Designing a minibinder against LpoB

The binder covers a face of LpoB built from strands and their neighbouring loops, along with a greasy helix near the start of the target chain. This LpoB, a penicillin-binding protein activator, comes from Desulfuromonadales, and the sequence may be just one domain. Nothing here has been made or tested: all structures and binding effects are predictions.

Target sequence: MNNVIRIMLILALLCSGCAQTGHHYTDPAIGLGYIKKIAILPLENFTARKGIEERSRELLTTRILGHGLYEVVEKGELHRFLRDEIRSSEKELIDQRIAKRMAREFNIDAYIAGSVDEYTEVRNGSYTYPEIAISLRMVDIKTGNIIWKASHNANGYSTAGRLLGLSAEDTNSVLFRLIDNLLATLSES

Starting binder: DEFEFLESLFTFYRKKNKGETYLFKRLFRLYKRYLKAPKKKQKKIEEIIKKYKGEADFYIFILKKSDDESVLWEFARLLLKMFKEFEEVLDENQ

Binder helices 1 and 2 lie against the target's helix, while helices 2 and 4 meet the strands and loops. Each step mutates the best design so far and is compared with it.

What does E7L do in binder helix 1?

Result: Predicted affinity increases, and the mutation is kept. Glutamate forms a salt bridge with target R6, whereas leucine nestles against target L9 and L13. Binder F3 and F24 also gain hydrophobic contacts, so a nonpolar side chain may suit this greasy stretch.

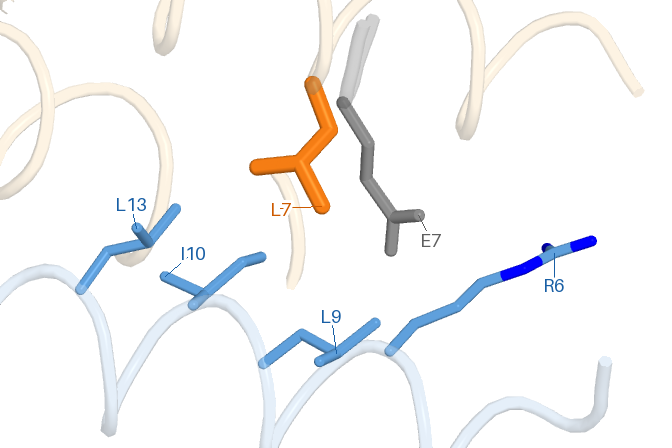
E7L near target R6, L9, I10 and L13, with the old side chain gray, the new one orange and target residues blue. Throughout, dashed lines are the polar contacts of just the one model drawn; the description keeps to bonds found in a majority of the models.

How does K84N fare in helix 4?

Result: The predicted effect is strongly negative, and the binder can no longer be placed reliably. Lysine lies along target F46 and hydrogen-bonds to the backbone of target N45. Asparagine is probably too short to do both.

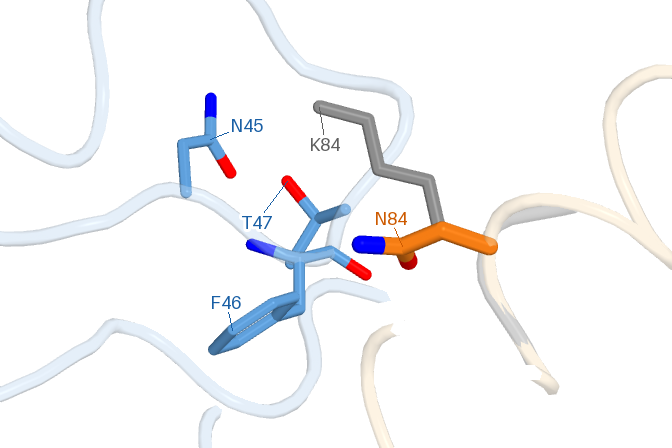
K84N drawn on the earlier pose, near target N45, F46 and T47.

What about Y31W in helix 2?

Result: It is predicted to be neutral, so tyrosine stays. Tyrosine hydrogen-bonds to target N3 and touches R6, I7 and I10; tryptophan retains only I10. New packing by binder F28 and R77 may compensate.

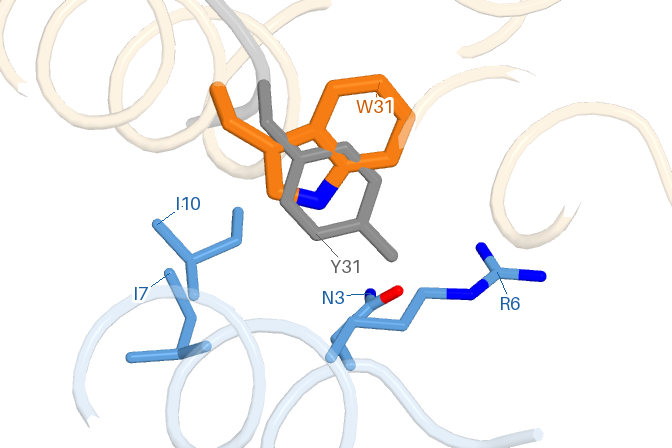
Y31W beside target N3, R6, I7 and I10.

What happens with R77F and L80Y in helix 4?

Result: The pair scores far below the best design so far, with no dependable binding position. Phenylalanine cannot replace arginine's salt bridges to target E44 and E92, and tyrosine may crowd the spot where leucine meets target F46 and D117. Either could be responsible.

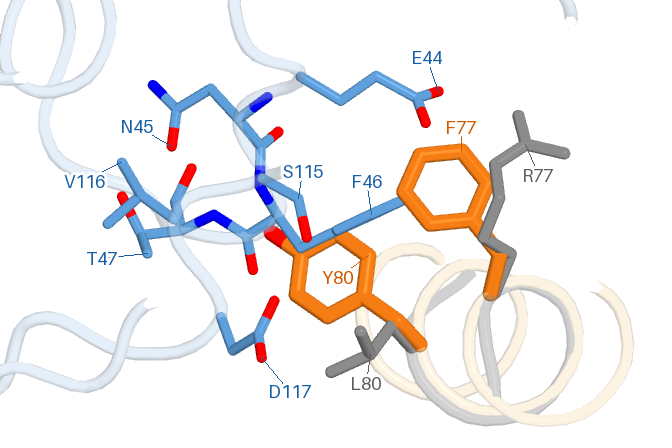
R77F and L80Y drawn on the earlier pose, near target E44, F46 and D117.

How do F28L in helix 2 and E69Q in helix 4 perform?

Result: Together they are predicted to be beneficial, and both carry forward. Leucine holds target I10 but lets go of L11. Glutamine trades a salt bridge with target K149 for a hydrogen bond, keeps target Y25 and adds I146. That mixed patch may suit an uncharged polar group, though neither mutation is tried alone.

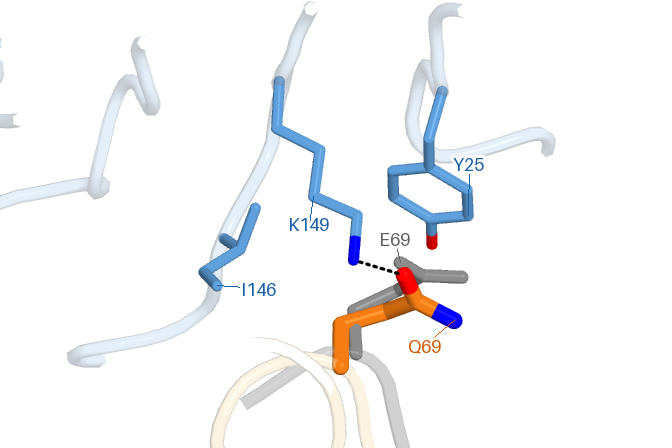
E69Q beside target Y25, I146 and K149.

What follows from F3Q in helix 1 and E20S in the adjoining loop?

Result: Predicted affinity decreases sharply, and the binder's placement becomes uncertain. Phenylalanine rests on target R6 and I10, and glutamate on target H23. Both replacements offer less surface for packing, which might explain the loss.

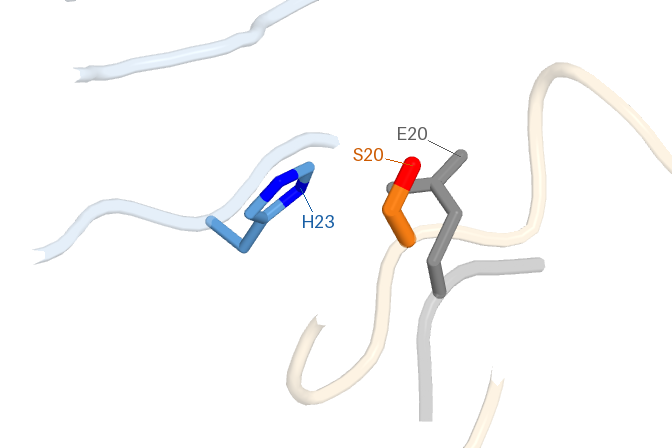
E20S drawn on the earlier pose, near target H23.

Where do L7A in helix 1 and S70N in helix 4 lead?

Result: The predicted effect is positive, and both are retained. The binder shifts, with alanine meeting target I7 in place of leucine's L9 and I10. Serine only grazes target G144 and I146, but the longer asparagine hydrogen-bonds to the G144 backbone and leans on I146. This may outweigh contacts lost around helix 1.

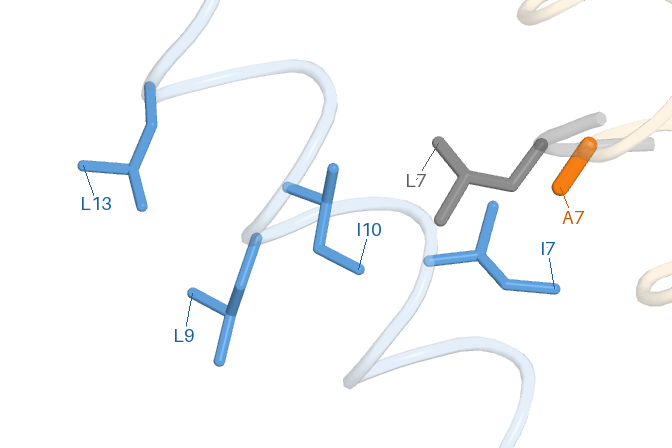
L7A near target I7, L9, I10 and L13.

What comes of R14E in helix 1 and Y22H in helix 2?

Result: Predicted affinity is about unchanged, and neither is adopted. Glutamate loses arginine's contacts with target C15 and the L11 backbone. Histidine gives up tyrosine's contacts with target S135, S151 and N153, yet still touches A133 and hydrogen-bonds to D117, perhaps preserving what matters most.

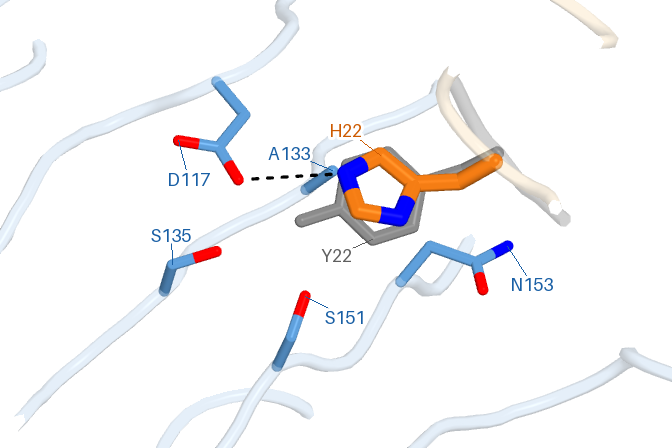
Y22H among target D117, A133, S135, S151 and N153.

How do L28M in helix 2 and W73F in helix 4 compare?

Result: The pair is predicted to be deleterious and is set aside. Methionine touches target M8 just as leucine does. Tryptophan spans target G114, S135, L136, R137 and K149, while phenylalanine reaches only R137 and I146. The smaller ring is the likelier cause.

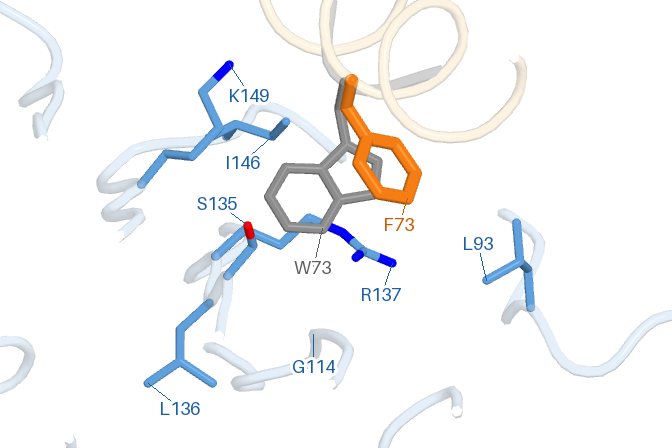
W73F near target G114, S135, L136, R137, I146 and K149.

What does R77E do in helix 4?

Result: The predicted effect is negative and large, leaving no trustworthy pose. Arginine lies on target F46 and pairs with target E44, which glutamate would likely repel. Both replacements tried here remove the positive charge, suggesting that it matters.

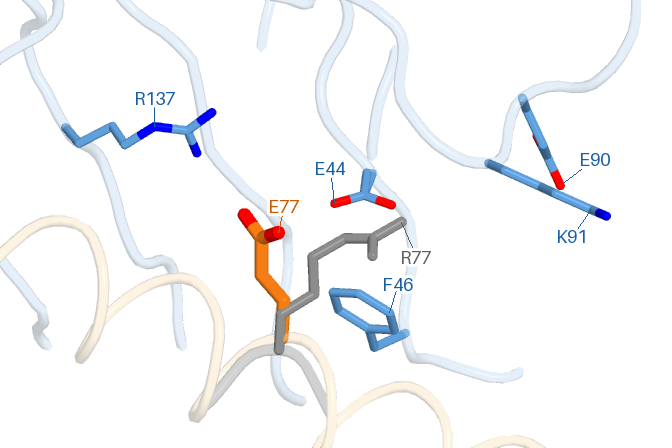
R77E drawn on the earlier pose, near target E44, F46 and R137.

What about F10Q in helix 1 with Y22F in helix 2?

Result: This variant scores below the best design so far. Position 10 goes from brushing target L11 to having no lasting contact. At 22, phenylalanine still packs but lacks the hydroxyl that bonds to target D117 and S135. Histidine keeps the D117 bond in a neutral step, hinting at its value, though F10Q may contribute here.

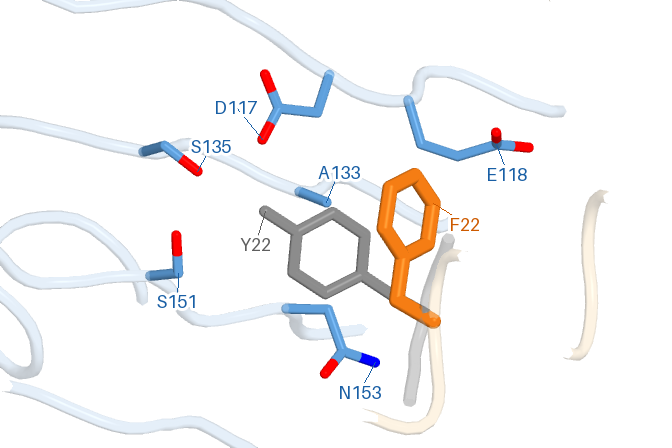
Y22F near target D117, E118, A133 and S135.

How do E20F in the loop and K25R in helix 2 fare?

Result: Predicted affinity decreases greatly. Phenylalanine touches target S151 instead of H23, and arginine forms a salt bridge with target E131, which lysine scarcely reaches. Meanwhile binder N17 loses target H23, and binder N70 loses its bond to target G144. These losses may outweigh the new contacts.

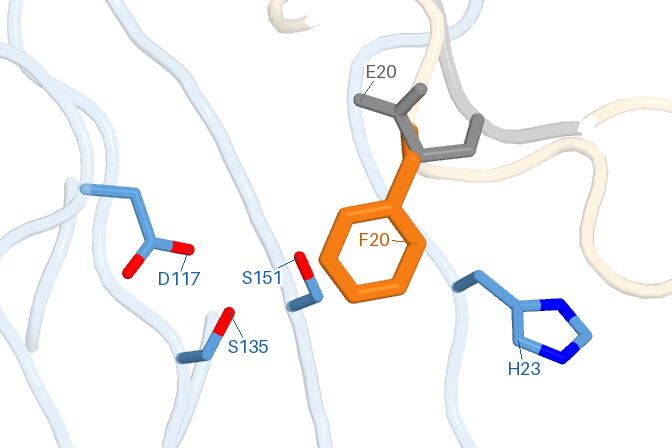
E20F near target H23, D117, S135 and S151.

What does N17E do in that loop?

Result: It is predicted to be beneficial and carries forward. Like asparagine, glutamate hydrogen-bonds to target H23, but it adds a salt bridge with target K149 as the binder shifts. Its extra reach and negative charge plausibly explain the gain.

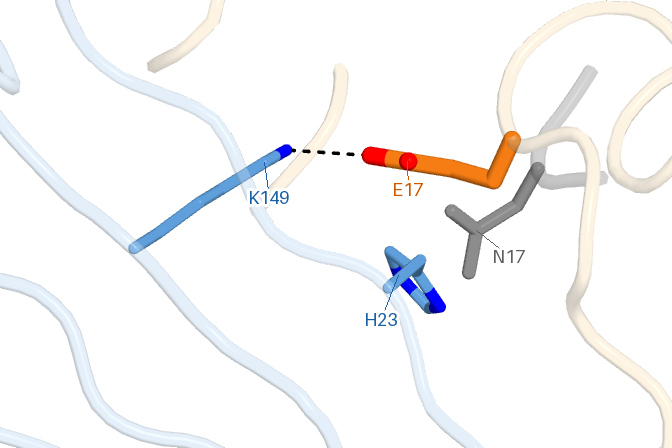
N17E beside target H23 and K149.

What happens with D1G at the binder's tip and A76K in helix 4?

Result: Predicted affinity increases, and both are kept. Position 1 has no stable target contact either way, nor does alanine at 76. Lysine, however, reaches target D117 for a salt bridge and hydrogen-bonds to S135 and S151. The binder shifts, and its R26 pairs with target E118. Lysine is the probable contributor, although it is not tried alone.

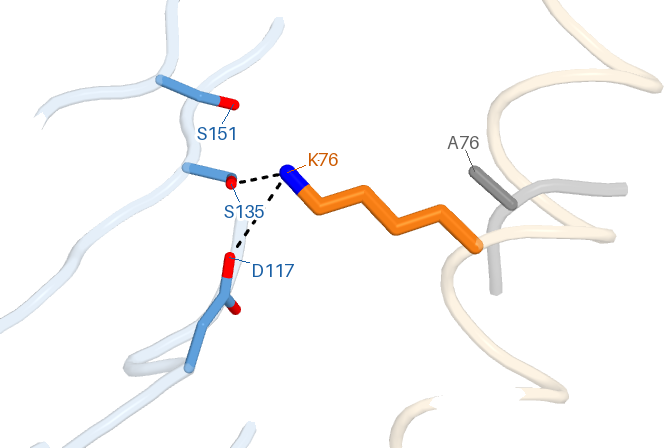
A76K beside target D117, S135 and S151.

What do E4Y in helix 1 and L28M in helix 2 bring?

Result: They are predicted to be neutral and are left out. Neither position steadily touches the target before or after, which probably explains the indifference.

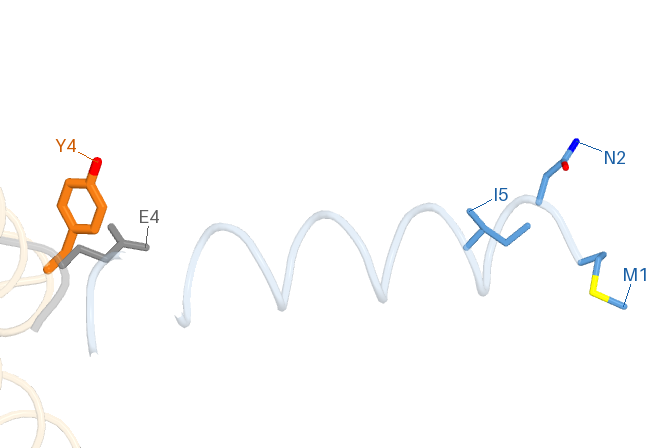
E4Y near target M1, N2 and I5.

The overall best design carries D1G, E7A, N17E, F28L, E69Q, S70N and A76K. It has a confidently modelled interface, and its predicted affinity is far above that of the starting binder.

Final binder: GEFEFLASLFTFYRKKEKGETYLFKRLLRLYKRYLKAPKKKQKKIEEIIKKYKGEADFYIFILKKSDDQNVLWEFKRLLLKMFKEFEEVLDENQ

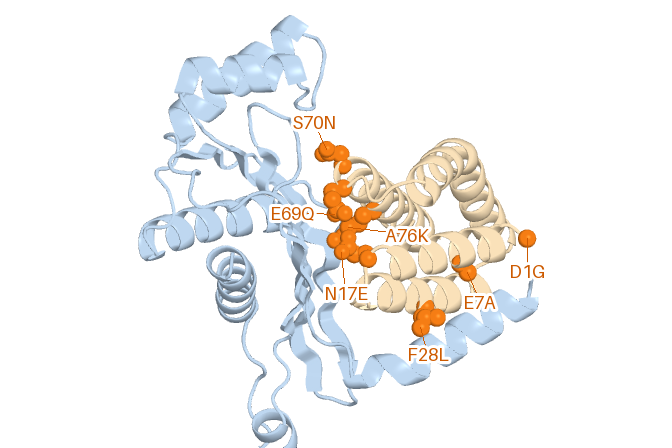
The whole final complex, target pale blue and binder pale orange, with side chains that differ from the start as orange spheres.

What does this target want? The predictions favor an interface carried by helices 2 and 4 and the loop before helix 2, with little reliance on the target's greasy helix. They favor long, positive binder side chains: K76 for target D117, R77 for target E44, K84 along target F46, and K25, R26 and R29 for target E131 and E118. Binder L80 adds nonpolar packing on target F46.

Across the strands, the predictions favor a broad ring at binder position 73 and a hydrogen-bonding ring at 22. Around target H23, I146 and K149, they favor glutamate at binder position 17 and amides at 69 and 70. They argue against shortening K84 or removing the charge of R77. Less certainly, since these mutations come in pairs, they also argue against shrinking W73, making position 22 nonpolar or replacing E20.